An arginine on a β-strand is the most distinctive residue of this site on a LysR substrate-binding domain-containing protein from Pseudomonadota, placing a positive charge beside a largely nonpolar helical surface. The binder is a 64-residue miniprotein. All structures and effects on binding described here are computed rather than measured, and may be mistaken.

Target sequence: MADNPRFRLTVTTSGQFQGVDWKKTDVAVVYGIPPWPGFWWRLLHGIHMTPVCSPQLLRGPTAIRQPSDLAYHRLLHEDDGSQWRRYQGAVGGGHVGLTDVYFDDFGIVLQAARDGFGVALSDEIISARDLDEGRLVTPPMSVPAIHNYYCICPETKRGHEEVLYFVDWLIAEASLILGYRHNTLFP

Starting binder: MKAKFDWKKFFSYVLRLIRDGPGNPVVIDIEKLDEEPTEEDWEKTFESMEKEVKKLKRKRRKKR

Predicted structure:
Amino acid sequence: MADNPRFRLTVTTSGQFQGVDWKKTDVAVVYGIPPWPGFWWRLLHGIHMTPVCSPQLLRGPTAIRQPSDLAYHRLLHEDDGSQWRRYQGAVGGGHVGLTDVYFDDFGIVLQAARDGFGVALSDEIISARDLDEGRLVTPPMSVPAIHNYYCICPETKRGHEEVLYFVDWLIAEASLILGYRHNTLFP
Amino acid sequence: MKAKFDWKKFFSYVLRLIRDGPGNPVVIDIEKLDEEPTEEDWEKTFESMEKEVKKLKRKRRKKR
């Protein structure tokens, strides 16, 4: 009956680990790799770093048929290039674009990708709707699995029943959503 | 009758906050309720996330 947790949630972000007031914080979602000294953690979800682009980029004289074809296309970035550097490291280097174009936020990057401006790095959760509706496609490129999203909690709060209950609920809901995207963690 | 909390939207916002600028970590403050959450409770949650997205965009503009 009551399928929703009985919690009011307020979400904030610091931009860095040391900026958080951990004395007052029960739970955070982090993008990273364990361990975090002084914290316990649970895997929230692994993702695949998923290149996405307009279907237009799979057609014509510069069609992306293999990773080296990226040399004809712009790589789209939402930051200082960190995501494409992580991608290239995960797949063993290469995957060089014609040029790099930087935007102020990821929403603009995805819109540019939908418009055929270049190739962006997304994942199967954020771009699920665009992929389902065909506004974005995955070009023939590797989609490395990364286990980078964790719930973390200070060890001093491990015994707090409300925190544990919420974390269990959050993980269960994430599992239902990601299970819907069958076979998304490993190609 | 009553819709369930939109977990897909919630997770999309959390991931976007991390990706959109290093909004890592994303802190979740939990207030336990004695009653079922209302639509207003859900709206406040998503308003807090949108507010954080706007903060990241404002910081980026000032770093030109």

The binder's strand, residues 26 to 32, pairs with target strands around Arg8 and Val27, while its first helix lies against target Trp169, Leu170 and Ile125. Each variant is compared with the reference, the best design up to that point.

## Variant 1: V26R, I30Q

Together, V26R and I30Q are predicted to impair binding severely, and no reliable pose emerges. In the reference, binder Val26 pairs its backbone with target Val29, and binder Ile30 rests on target Phe7, Leu9 and Phe166. Polar side chains probably suit these greasy surroundings poorly.

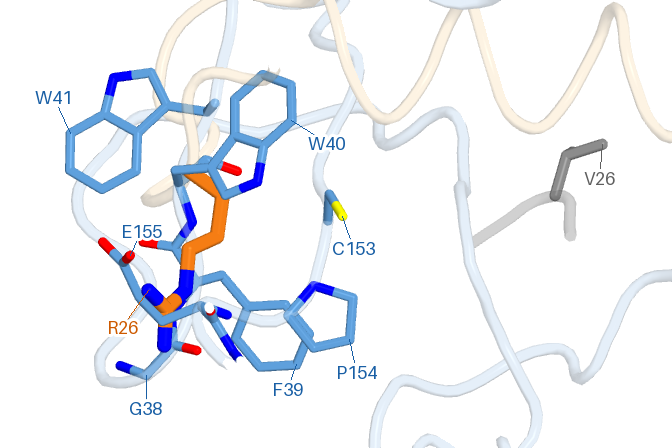
V26R overlaid on the earlier pose near target Phe39, Trp40 and Trp41, with the old side chain gray, the new one orange and target residues blue. Each close-up shows one of several predicted models, with close polar atoms joined by dashes; the text goes by what most predictions agree on, which may be fewer bonds.

## Variant 2: I18V, R19L, E36R

This combination ranks far lower, with no dependable placement. Binder Ile18 normally meets target Tyr31 and Tyr149, which a shorter valine may struggle to reach. Leucine cannot reproduce binder Arg19's salt bridge to target Glu78, while binder Glu36 only grazes target Arg6.

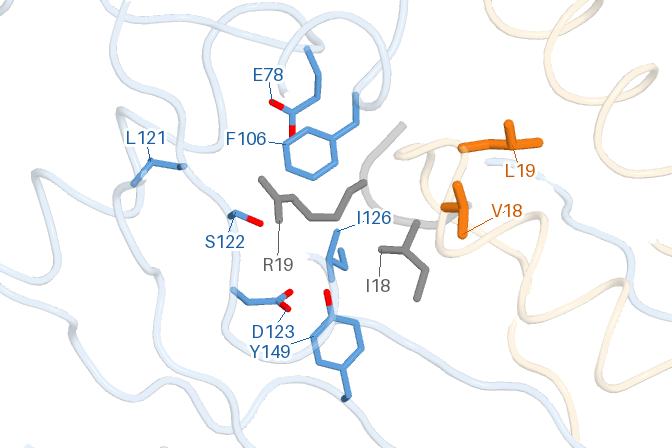
R19L and I18V overlaid on the earlier pose, with target Glu78, Phe106 and Tyr149.

## Variant 3: F5Y, E31D

The predicted effect of F5Y with E31D is strongly negative, and the pose becomes uncertain. Binder Phe5 hydrogen-bonds to target Asn4 through its backbone, and binder Glu31 forms a salt bridge with target Arg8. Aspartate keeps the charge but may lack the reach.

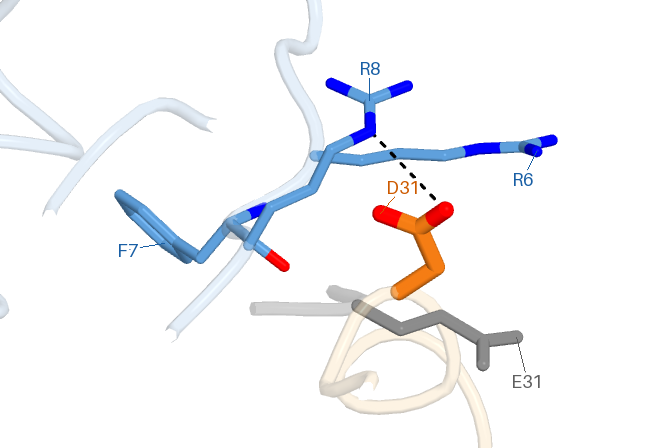
E31D beside target Arg6, Phe7 and Arg8.

## Variant 4: F5L, S12D

With F5L and S12D the modelled interface improves, and this variant becomes the reference. The mutated residues explain little: binder Leu5 merely brushes target Asn4 and Leu9, and Asp12 loses serine's faint contact with target Ile125. The gain may be indirect, as binder Trp7 picks up target Phe7 and binder Phe10 reaches target Phe166, although other helix contacts lapse.

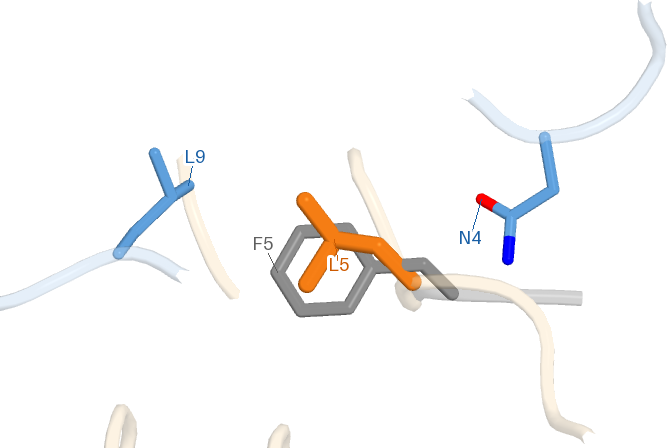
F5L near target Asn4 and Leu9, with the old binder overlaid on the new pose.

## Variant 5: R19N, E31Y, L33V

These three mutations are predicted to impair binding. Binder Arg19 now rests on target Ile126, as does its replacement, and binder Val33 retains leucine's contacts. Tyr31 keeps its backbone bond to target Arg8 but loses the packing and salt bridge, making it the likeliest cause.

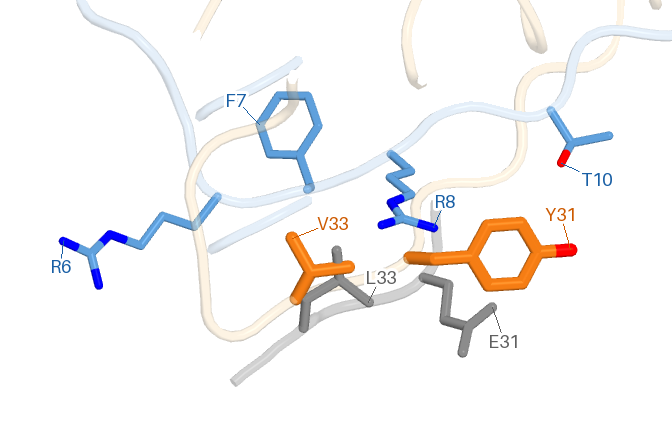
L33V and E31Y along target Arg6, Phe7, Arg8 and Thr10.

## Variant 6: R19A, I28V, D29A

The ranking is essentially unchanged by R19A, I28V and D29A, so the reference stays. Binder Val28 preserves isoleucine's contacts and adds target Leu9. Binder Ala29 keeps its backbone bond to target Thr10 while removing a negative charge near target Asp26, and binder Ala19 scarcely reaches target Ile126. Either these changes are individually mild or they cancel.

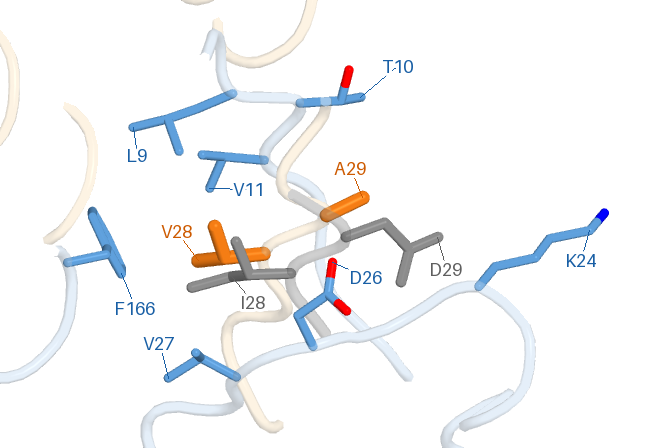
I28V and D29A among target Leu9, Thr10, Asp26 and Phe166.

## Variant 7: I18Y, V27S, I28H

This variant ranks far lower and cannot be placed with confidence. All three original side chains make nonpolar contacts: binder Ile18 with target Tyr149, Val27 with target Val20 and Thr25, and Ile28 with target Val11, Val27 and Phe166. Histidine seems an especially awkward fit for that last pocket, though its effect is not isolated.

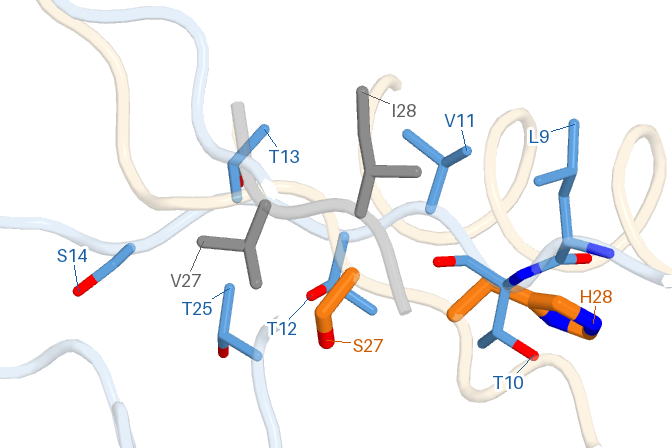
I28H and V27S overlaid on the earlier pose, along target Leu9 to Ser14.

## Variant 8: V27L, E35N, E52D

Under V27L, E35N and E52D, the modelled interface deteriorates sharply. Binder Leu27 adds a contact with target Ser14, but neighbouring Pro25 and Ile28 lose target Val20 and Val11 respectively, which suggests crowding. The shorter binder Asp52 drops one of two hydrogen bonds to target Thr13. Position 35 remains peripheral.

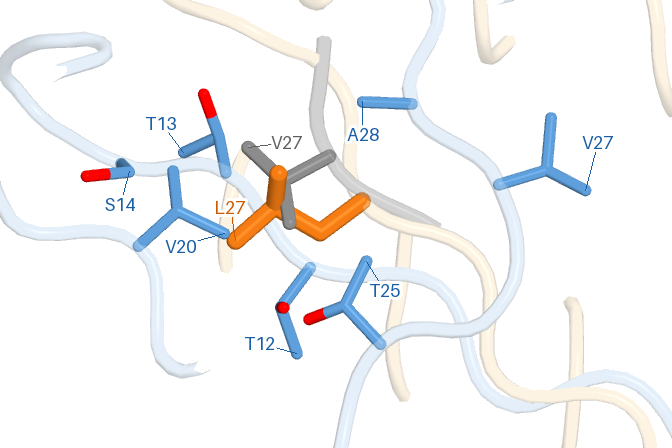
V27L among target Thr12, Ser14, Val20 and Thr25.

## Variant 9: F11M, V26I, V27N

F11M, V26I and V27N are predicted to improve binding, and all three are carried into the new reference. Binder Met11 covers the same target residues as phenylalanine: Leu170, Glu173, Ala174 and Ile177. Binder Ile26 adds side-chain contact with target Val29, and Asn27 hydrogen-bonds to target Ser14 while retaining valine's packing. Both additions plausibly secure the strand, but the credit cannot be divided.

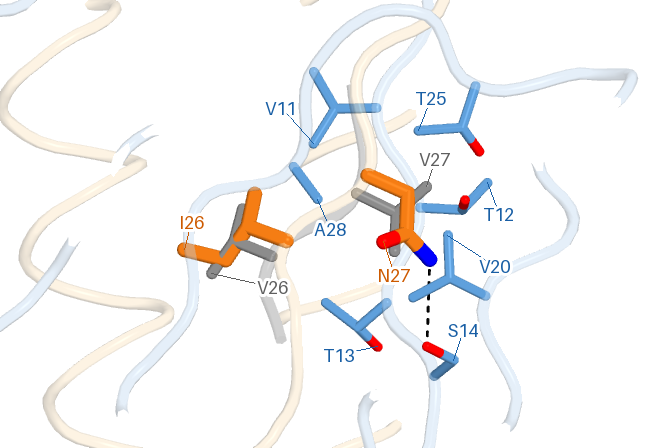
V27N and V26I near target Thr12, Ser14, Val20 and Thr25.

## Variant 10: L15I, K59I

The predicted effect of L15I and K59I is negligible, and neither is kept. Either isomer at binder position 15 sits against target Ile125, while position 59 makes no lasting contact with either side chain.

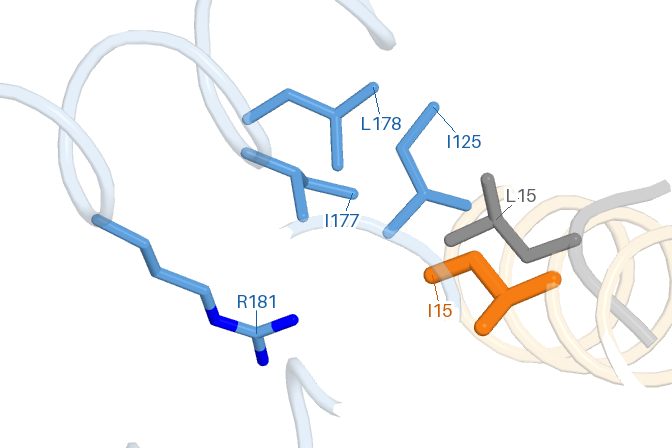
L15I with target Ile125, Ile177, Leu178 and Arg181.

## Variant 11: F10Y, I18V

Pairing F10Y with I18V is predicted to impair binding greatly. Binder Phe10 sits among target Leu9, Val11 and Phe166, whereas tyrosine gives up the latter two and meets target Trp169, perhaps because its hydroxyl resists burial. Binder Val18 keeps target Tyr149 but no longer reaches Ile125.

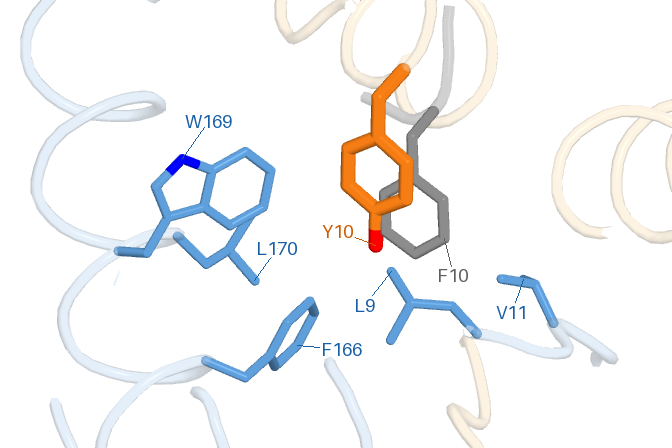
F10Y among target Leu9, Val11, Phe166 and Trp169.

## Variant 12: L17K, E31Q, L56R

These mutations rank far lower, leaving the binding mode unresolved. In the reference, binder Leu17 rests on target Thr13 and Leu56 grazes it. Both become positively charged, while binder Gln31 lacks the charge needed for a salt bridge to target Arg8. Any of these could contribute.

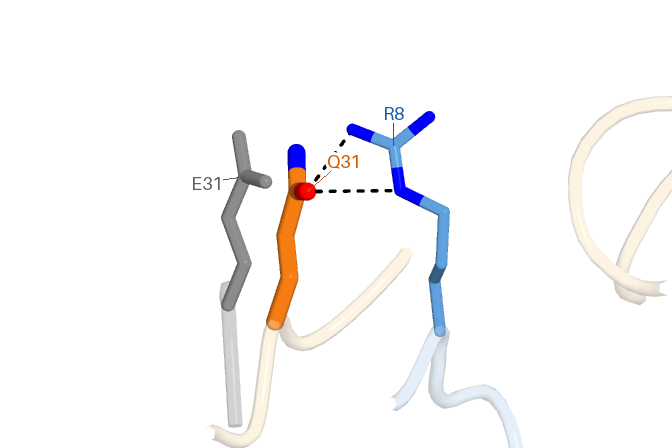
E31Q beside target Arg8.

## Variant 13: W7I, I18W, E31W

The modelled interface deteriorates with W7I, I18W and E31W. Binder Ile7 keeps target Trp169 but exchanges Phe7 and Phe166 for Glu173 and Ile177. Binder Trp18 adds target Val29, and Trp31 adds target Leu9 and a hydrogen bond to Thr10. These gains apparently fail to offset the lost Arg8 salt bridge and binder Phe10's separation from target Val11 and Phe166.

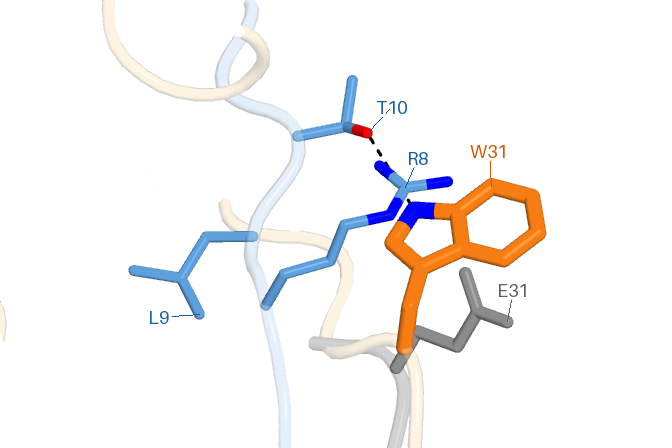
E31W near target Arg8, Leu9 and Thr10, with the old binder overlaid on the new pose.

## Variant 14: A3M, L5F, I28L

For A3M, L5F and I28L the predicted effect is negative, and the pose shifts. Binder Met3 loses the backbone bond to target Asn4, and binder Leu28 adds target Val11. Binder Phe5 reaches target Pro5, Trp169 and Glu173, possibly displacing binder Trp7, which leaves target Phe166 and Trp169.

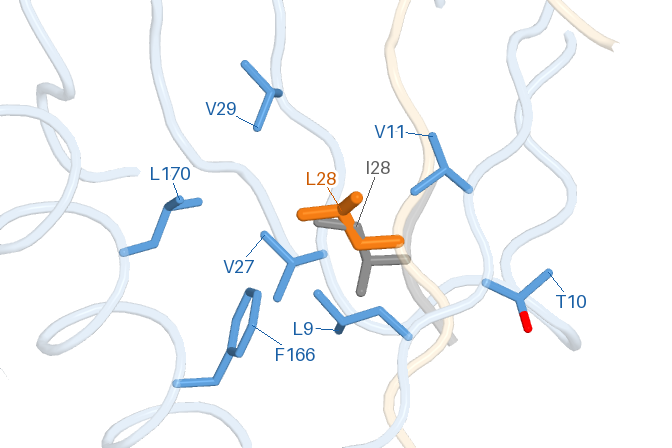
I28L among target Val11, Val27 and Phe166.

## Variant 15: L33M, W42V

Combining L33M with W42V ranks far lower and moves the binder. Its Met33 preserves leucine's contacts with target Arg6, Phe7 and Arg8. Binder Trp42, however, covers target Phe7, Arg8 and Leu9, and valine holds none of them, so losing this broad ring is the more probable cause.

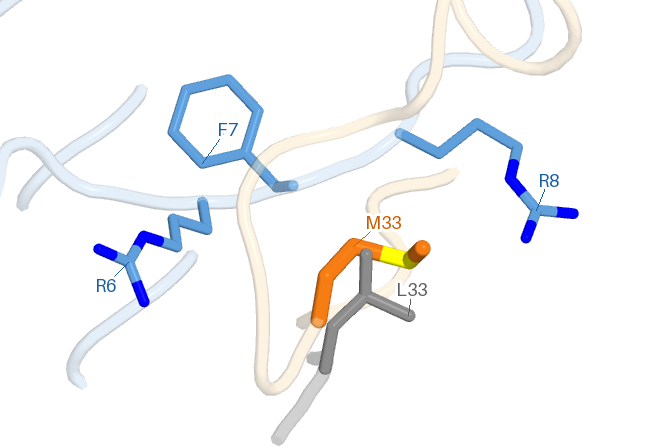
L33M against target Arg6, Phe7 and Arg8.

## Variant 16: I26V, N27F

The predicted effect of I26V with N27F is strongly negative. Binder Val26 gives up side-chain contact with target Val29. Binder Phe27 touches more of the target, including Phe17 and Ala28, but forfeits the hydrogen bond to Ser14, while binder Pro25 loses target Gln16 and Val20. As with leucine here, extra bulk seems to disturb the neighbours.

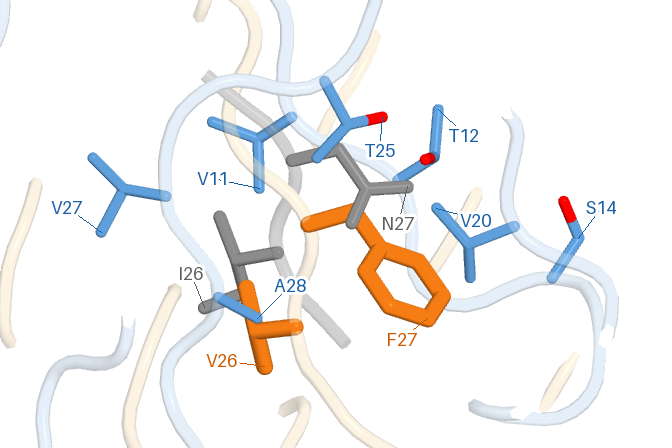
N27F and I26V near target Ser14, Val20, Thr25 and Ala28.

## What the target favors

The best design is variant 9, which carries F5L, F11M, S12D, V26I and V27N. It ranks far higher than the start, and its interface is predicted with confidence.

Final binder: MKAKLDWKKFMDYVLRLIRDGPGNPINIDIEKLDEEPTEEDWEKTFESMEKEVKKLKRKRRKKR

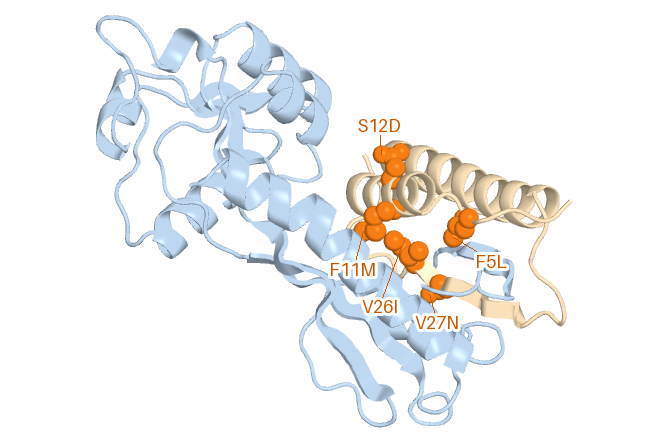
The final complex, with the target pale blue, the binder pale orange and side chains that differ from the start as orange spheres.

The predictions favor a binder strand that pairs with the target's backbone and presents aliphatic side chains: isoleucine at 26 for target Val29, isoleucine or valine at 28, and isoleucine at 30 for target Phe7, Leu9 and Phe166. Binder position 27 appears to suit a compact residue, particularly asparagine for target Ser14. Glutamate at 31 complements target Arg8, and every variant replacing it ranks lower, though always alongside other mutations.

On the binder's helices, the models favor Trp7 and Phe10 around target Phe166, Met11 over target Leu170 and Ile177, Ile18 against target Ile125 and Tyr149, and Trp42 over target Phe7 to Leu9. Glu52 supplies hydrogen bonds to target Thr13, while positions 15, 29 and 59 seem more tolerant. The changes to avoid, as inferred from these combined mutations, are polar groups at the nonpolar anchors, extra bulk at 27, smaller side chains at 18 or 42, and loss of the glutamate facing target Arg8.